Designing a minibinder for an FMN-binding negative transcriptional regulator

The starting design is a 91-residue minibinder that rests its second and third helices against the target, an FMN-binding negative transcriptional regulator from Acetobacteraceae. All structures here are modeled, and the effects on binding are estimates that no experiment has tested.

Target sequence: MFIPEAYRLDDAATAFDLIEEIRTGTLMTASPDGTGAPDASHLPFMVDRDGADPGTGRCGRLIGHVDRRNPQWQALAARPECRVAFLGPQAHVSPSWYGTRPRAPTWLYVAVHVRGRAVLVTDPAALRAMVERLSAELEPAGSDWDTGQIVGYTERLMPHIVGFSIEIEQVETQLRLGQTNDPDDRRRVLAALSEGGAGAQAIAGLIRRLVPLPPD

Starting design: GDDENADLEGLTLAEASEVLRRAHVRAINDGDAPEARRILHQMRRYLARRADEDPDDEEGISDAAEVIMEAAAQLFNLEVFGVPMPGADDN

Backbone model:
């Protein structure tokens, strides 16, 4: 991903937090023979942060699965190199919100790209654990539902999926949240987004958490 | 009615999954997380029953599993960000 330096985030813990919050990533693979356009699937992912450290080259893992009818697992088997893109919420910024002039309209968003190498997971017990874990991670805190209510279905599902673990080689994070503007324009944009629609409010929440303004 | 799935009777598993998918997408696009959750749990209960009744309907079981996973992820995104992520489409 091309990332202007001002938008680059080098914090792996924050990148993994964003991955888990966005949840759905686009898995991109070369064709099995290396000659076609890339293939892509939109999937929920889990993160294993086990030993993730930029200084050691241990970057953790992404975990997912596909329907067995989806040929993309065959592409991973033939060519394990892949990329996953996580695109967060987006909001438009009107130039009318700024105190300074002239200004152009822009878009705000966050994005995380992962590059790595896939290993297929076909062991039925490992696949069950993946499905059960993902189901639990998608439930809100305090939910009275769990996979124990559907054990028969979970067992019947295993032959119809192919799991994979992506050994992460690189994580690239772009925060495009207006953080390069002067403080007054940043406050104006945040105030306007906070009163906007749901997408604008989602971006305002990310601004407050990821690029907080200092108190006046 | 006297059964939460009465309107799904007589449909194939794939057809019933599509009916529920569309209802869930409408709840997601309306921002109605409680209704979207109710439909997601209805999907899960119904598929468990249908898988027991016809375990040989492998294509229908696979279609339903994809619908459930997408629904769960969309509800998760609605609850985290207040918006659905790409893939919410009731066309």
């Amino acid at each position: 991903m091309f990332i202007p330096e001002a938008y680059r985030l080098d914090d792996a813990a924050t990148a993994f937090d964003l991955i888990e919050e966005i949840r759905t990533g686009t898995l991109m693979t070369a064709s099995p023979d290396g000659t076609g356009a890339p293939d892509a699937s939109h999937l929920p992912f889990m993160v294993d942060r086990d030993g993730a450290d930029p200084g050691t080259g241990r970057c953790g893992r992404l975990i997912g699965h596909v329907d067995r009818r989806n040929p993309q697992w065959q592409a991973l088997a033939a060519r394990p190199e892949c990329r996953v893109a996580f695109l967060g919420p987006q909001a438009h910024v009107s130039p009318s919100w700024y105190g300074t002039r002239p200004r152009a309209p822009t878009w705000l968003y966050v994005a995380v790209h992962v590059r790595g190498r896939a290993v297929l997971v076909t062991d039925p017990a490992a696949l069950r654990a993946m499905v059960e874990r993902l189901s639990a991670e998608l439930e809100p805190a305090g939910s009275d539902w769990d996979t124990g209510q559907i054990v028969g279905y979970t067992e019947r599902l295993m032959p119809h999926i192919v799991g994979f673990s992506i050994e992460i080689e690189q994580v690239e994070t772009q925060l495009r949240l207006g953080q390069t503007n002067d403080p007054d324009d940043r406050r104006r944009v945040l105030a306007a987004l906070s009163e906007g629609g749901a997408g604008a409010q989602a971006i305002a929440g990310l601004i407050r958490r990821l690029v907080p303004l200092p108190p006046d | 009615g006297d059964d939460e799935n009465a309107d799904l009777e007589g449909l194939t598993l794939a057809e019933a999954s599509e009916v529920l998918r569309r209802a869930h997408v409408r709840a997601i696009n309306d921002g109605d997380a409680p209704e979207a959750r109710r439909i997601l749990h209805q999907m899960r209960r119904y598929l468990a029953r249908r898988a027991d009744e016809d375990p040989d309907d492998e294509e229908g079981i696979s279609d339903a599993a994809e619908v459930i996973m997408e629904a769960a992820a969309q509800l998760f995104n609605l609850e985290v960000f207040g918006v659905p992520m790409p893939g919410a489409d009731d066309n």

Binder helix 2 runs past target E139, W145, I150 and Y153. Helix 3 begins near target R69 and H160, crosses P44 and L138, and ends beside E21, I22 and P89. Each trial mutates the binder and is compared with the current lead, the best design so far.

Q: Trial 1 is E9V/A64S/F76H. Binder E9 has no stable target contact, A64 grazes target Y153, and F76 lies against target E21, R23 and L138. What does this do to the strength of the complex?

A: It is predicted to strengthen it, and this becomes the current lead. H76 stays against target R23 and L138 and hydrogen-bonds to the backbone of E20 and E21, while V9 and S64 make no lasting contact. A ring with polar nitrogens plausibly suits this site, though the trial cannot separate the mutations.

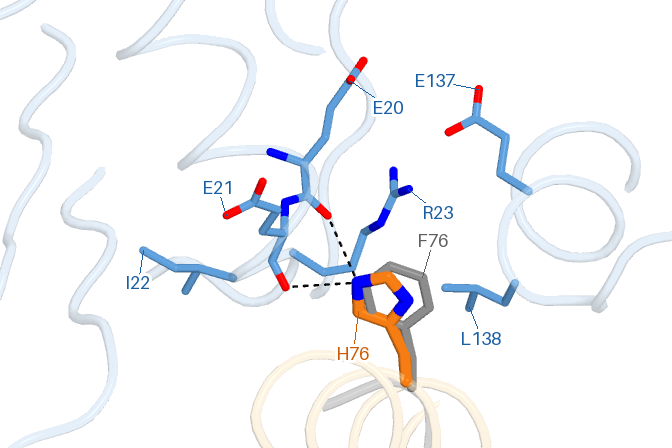
F76H, with the old side chain gray, the new one orange, and target residues including E20, E21, R23 and L138 blue. These views use one predicted model apiece and draw its polar contacts as dashes; the description keeps to bonds found in a majority of the models.

Q: Binder R37 forms a salt bridge with target E139, hydrogen-bonds to the L138 backbone and leans on P140. Would trial 2, R37Y, be expected to raise or lower binding?

A: Most likely lower it, by a lot. The variant cannot be placed reliably on the target, so its contacts are unknown. Losing the positive charge beside target E139 is a likely cause.

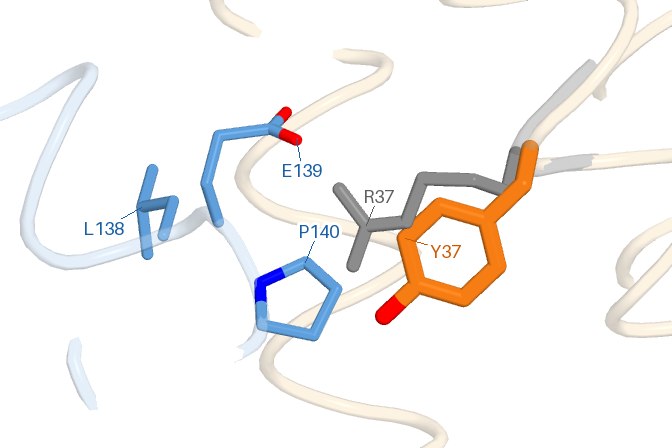
R37Y, overlaid on the earlier design's pose, with target L138, E139 and P140.

Q: Binder D63 makes a salt bridge with target R69. What is trial 3, D63W, likely to do to binding?

A: Likely diminish it. W63 finds no stable partner on the target, so the mutation seems to give up a charge pair and get no packing in return.

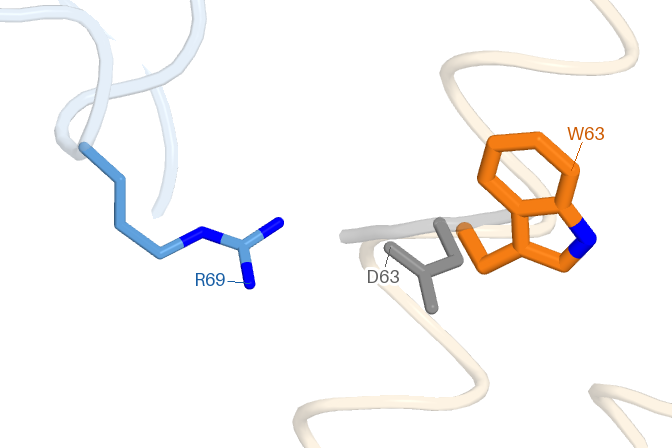
D63W with target R69.

Q: Binder F81 nestles against target E21, I22, P89 and L206. Would trial 4, F81L, hurt how the binder sticks?

A: Yes, it is predicted to hurt. L81 keeps target E21, I22 and P89 but misses L206, and elsewhere binder H41 loses a hydrogen bond to target E139. Leucine is probably too small to span this largely nonpolar patch.

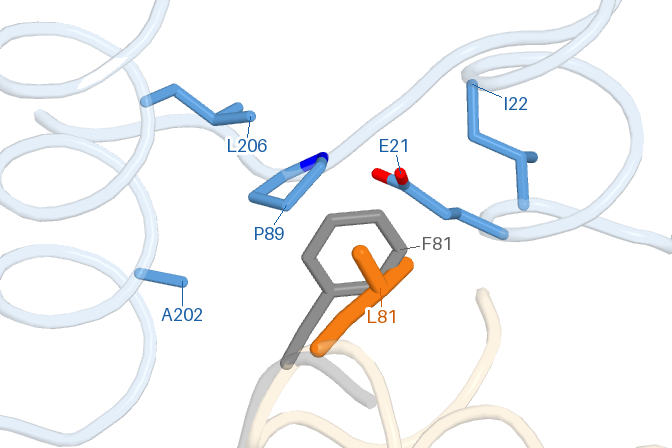
F81L with target E21, I22, P89 and L206.

Q: Trial 5 is R45K/D63E/I68V. In the current lead, binder D63 pairs with target R69, while R45 and I68 have no consistent target contact. Is the verdict tighter, looser or the same?

A: Much looser, by prediction, although each swap is conservative. E63 still pairs with target R69, K45 and V68 gain nothing, and binder H41 loses its hydrogen bond to target E139. The contacts at the mutated positions do not explain so large a drop.

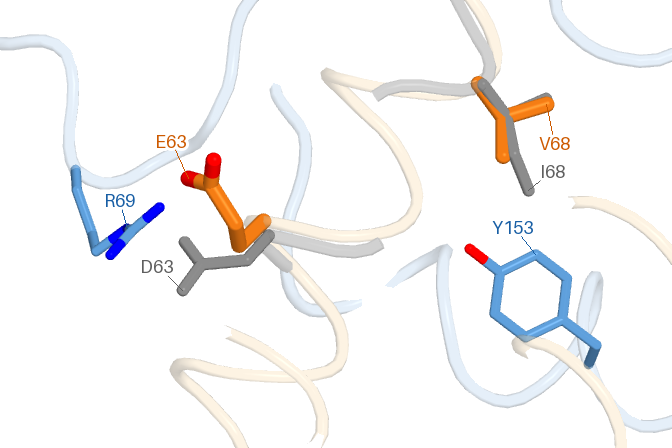
D63E and I68V with target R69 and Y153.

Q: Binder S62 only brushes target D67, R69 and H160. What does trial 6, S62G, do to the strength of the complex?

A: It weakens it in the model. G62 still skims target D67 and R69, but not H160. With so little contact changed, the cost may come from glycine's flexibility, which tends to destabilize a helix.

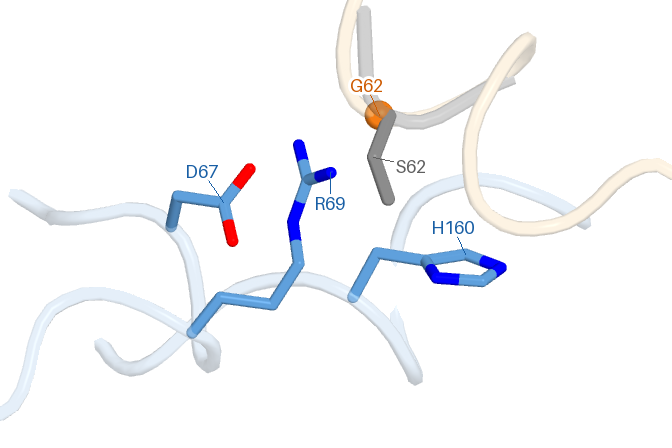
S62G with target D67, R69 and H160.

Q: Trial 7 is A48D/I68N/N77F. Binder A48 sits on target I150, I68 has no regular partner, and N77 hydrogen-bonds to the backbone of target I22. Is binding predicted to rise or fall relative to the current lead?

A: It is expected to fall steeply. No trustworthy bound arrangement emerges, and this trial alone cannot say which mutation is responsible.

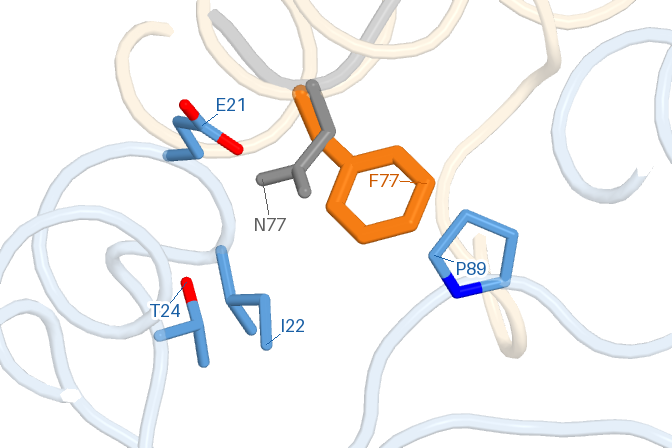
N77F, overlaid on the earlier design's pose, with target E21, I22, T24 and P89.

Q: Binder R44 rests on target W145, L47 just reaches target Y153, and V80 meets target E21. What is trial 8, R44L/L47V/V80I, likely to do to binding?

A: Likely enhance it, and these mutations join the current lead. L44 and I80 keep the same partners, V47 settles against target Y153, and binder R37 now presses on target E139. A better nonpolar fit around the target's aromatic rings may be the reason, but no single mutation can take the credit.

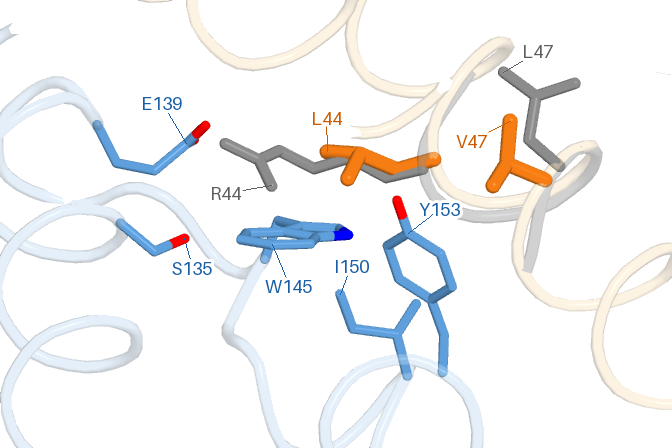
R44L and L47V with target E139, W145, I150 and Y153.

Q: Binder H41 hydrogen-bonds to target E139 and lies against both E139 and W145. Would trial 9, H41K, hurt the binder's hold?

A: Yes, it is predicted to hurt badly. K41 only grazes target E139, S143 and D144, and binder R37 loses its packing on E139 and its bond to the L138 backbone. A positive charge apparently cannot replace a ring that packs and hydrogen-bonds at once.

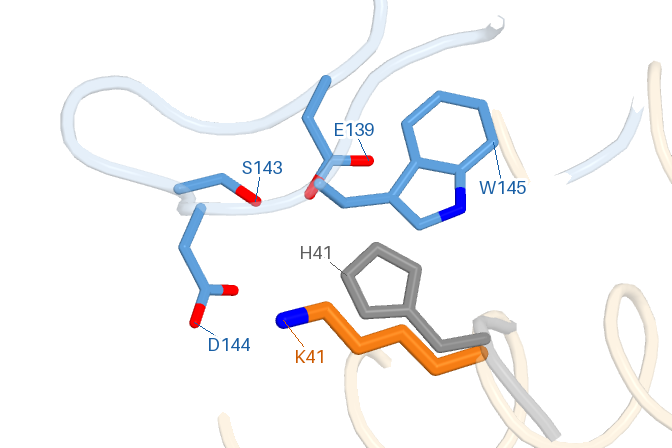
H41K with target E139, S143, D144 and W145.

Q: Binder A48 touches target I150. What is the verdict on trial 10, A48L: tighter, looser or the same?

A: Looser, in the prediction. L48 meets target G152 instead, and its neighbors rearrange. Binder L44, R45 and A51 gain packing on target Y153, W145 and R156, respectively, while binder V47 and I61 leave Y153 and P55 leaves R156. Leucine's bulk may shift how the helices sit.

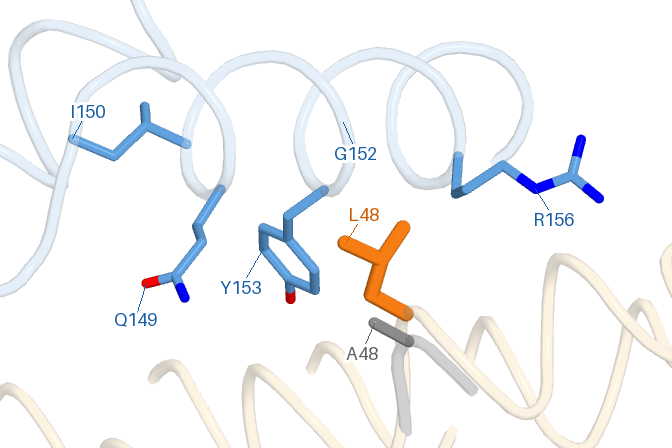
A48L with target I150, G152, Y153 and R156.

Q: Trial 11, A48D, replaces that same alanine beside target I150. What does it do to the strength of the complex?

A: Nothing notable is predicted, so the current lead keeps A48. D48 lies against target I150 and Y153 and hydrogen-bonds to the backbone of G152 and Y153. Binder L44 reaches I150, and the backbones of binder D54 and P55 bond to target R156. These gains may be offset as R156 loses its salt bridge with binder D52 and its packing with P55, and Y153 loses a hydrogen bond with binder S64.

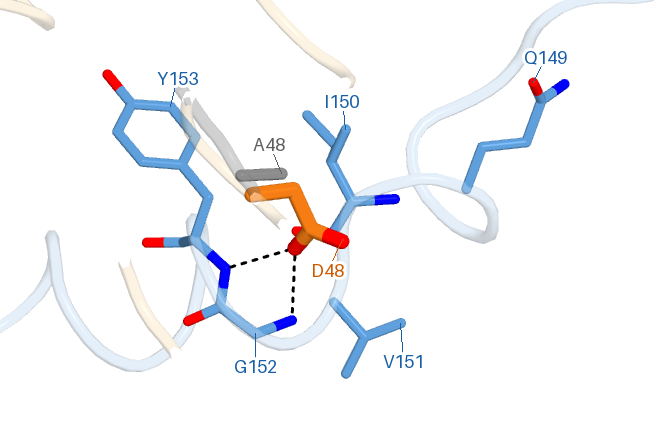
A48D with target I150, G152 and Y153.

Q: Trial 12 is H41D/V47L/F81L. Binder H41 engages target E139 and W145, V47 meets target Y153, and F81 covers target E21, I22 and P89. Would this be expected to raise or lower binding?

A: It is predicted to lower it sharply, with no dependable placement of the binder. D41 could repel target E139, and F81L alone is modeled as unfavorable in trial 4, but each mutation's share is unknown.

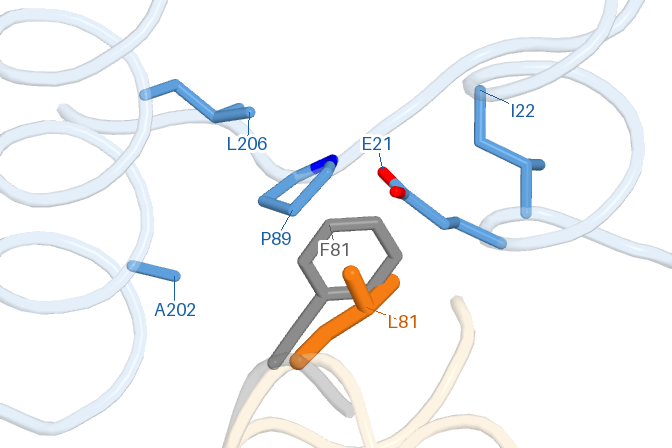
F81L, overlaid on the earlier design's pose, with target E21, I22, P89 and L206.

Q: Trial 13 is H41F/E58L/H76K. Binder H41 contacts target E139 and W145, and E58 leans on target H160. Binder H76 bonds to the target backbone at E20 and E21 while touching R23 and L138. What is likely to happen to binding?

A: It likely diminishes greatly, and the bound arrangement is too uncertain to read. Removing both histidines probably costs their hydrogen bonds, although E58L may also contribute.

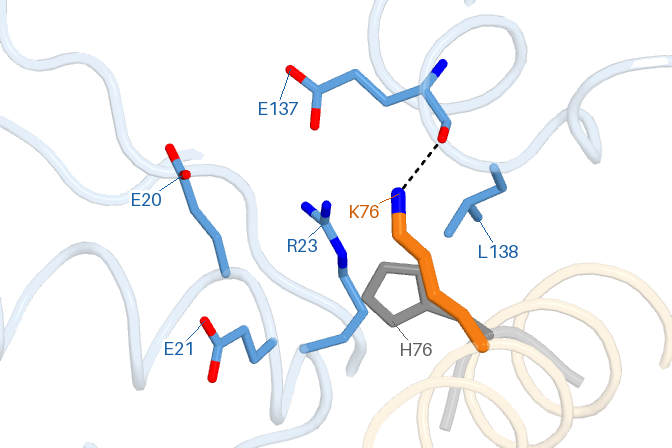
H76K with target E20, E21, R23 and L138.

Q: Trial 14 is H41A/E66L/F81W. Binder H41 holds target E139 and W145, E66 sits near the similarly charged target D67, and F81 rests on target E21, I22 and P89. Would this hurt how the binder sticks?

A: Yes, the predicted harm is large, and the model finds no convincing way to seat the binder. Any relief of charge repulsion may be outweighed by losing the H41 ring or by crowding from W81.

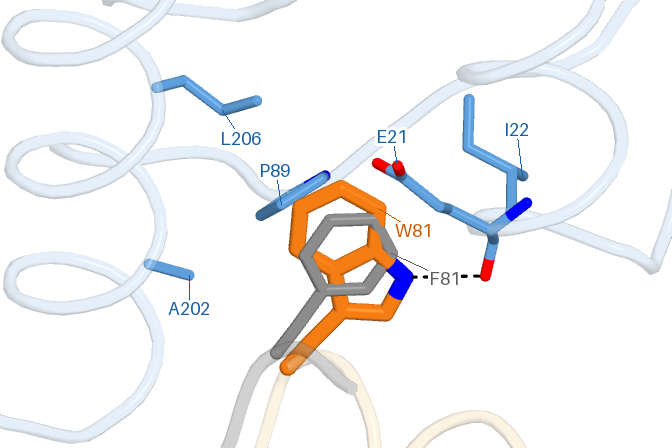
F81W with target E21, I22, P89 and L206.

Q: Trial 15 is L40F/A51D/N77Y. Binder L40 has no lasting contact, the A51 backbone hydrogen-bonds to target R156, and N77 bonds to the target backbone at E21 and I22. Tighter, looser or the same?

A: About the same, as computed, so none is carried forward. F40 brushes target E139, D51 touches Y153 and pairs with R156, and Y77 lies on I22 and P89. Binder S62 bonds to target H160, and binder I68 meets Y153. However, binder D52 and P55 lose their contacts with R156, and binder R37 its packing on E139, so gains and losses may cancel.

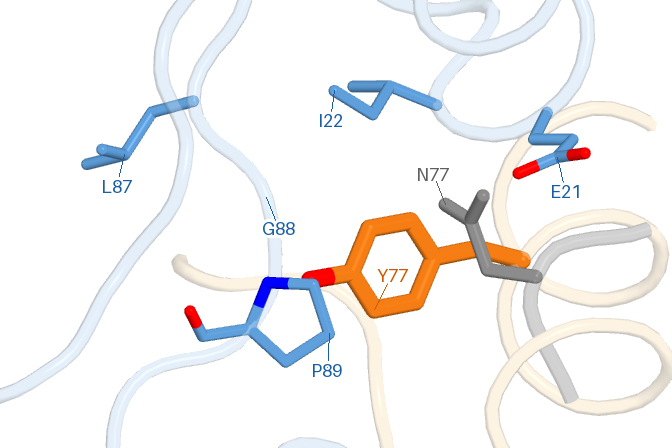
N77Y with target E21, I22, G88 and P89.

Q: Trial 16 is N77F alone, replacing the asparagine that bonds to the backbone of target E21 and I22. What does it do to the strength of the complex?

A: It is predicted to strengthen it, and joins the current lead. F77 covers target I22, G88 and P89, while binder M69 gains target H65 and binder F81 reaches target L206. Burying this surface seems worth more than asparagine's hydrogen bonds. With A48D neutral alone, suspicion for trial 7 falls on I68N or the combination, although that trial starts from an earlier lead.

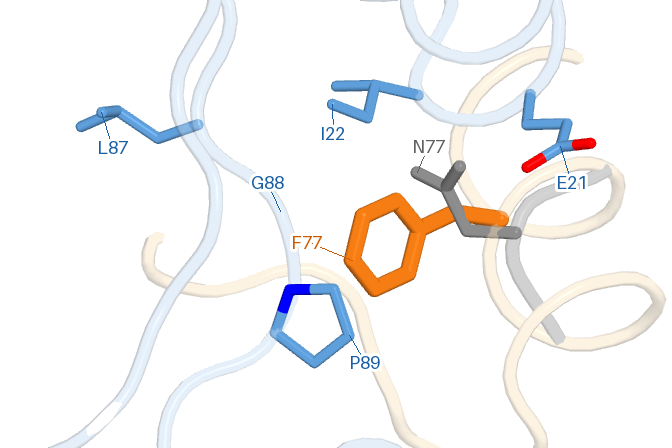
N77F with target E21, I22, G88 and P89.

The best design overall comes from trial 16. It carries E9V/R44L/L47V/A64S/F76H/N77F/V80I and is predicted to bind far better than the start, with a confidently modeled interface.

Final design: GDDENADLVGLTLAEASEVLRRAHVRAINDGDAPEARRILHQMLRYVARRADEDPDDEEGISDSAEVIMEAAAQLHFLEIFGVPMPGADDN

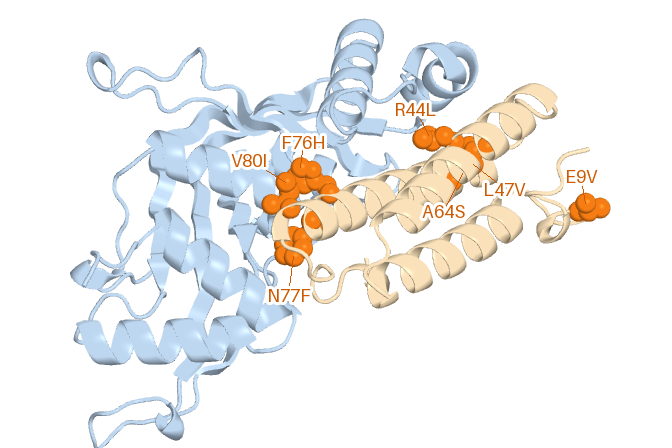
The whole final complex, with the target pale blue, the binder pale orange and side chains that differ from the start as orange spheres.

On binder helix 2, the predictions favor R37 and H41 facing target E139, followed by modest nonpolar side chains, L44, V47 and A48, along target W145, Y153 and I150. Aspartate is also tolerated at 48. On helix 3, they favor D63 opposite target R69, a hydrogen-bonding H76 by the target backbone at E20 and E21, and phenylalanines at 77 and 81 over target I22 and P89. Support for L44, V47, H76 and I80 comes only from grouped mutations.

The predictions argue against replacing binder R37 or H41, giving up the charge at 63, placing leucine at 48 or 81, or putting glycine into the helix at 62.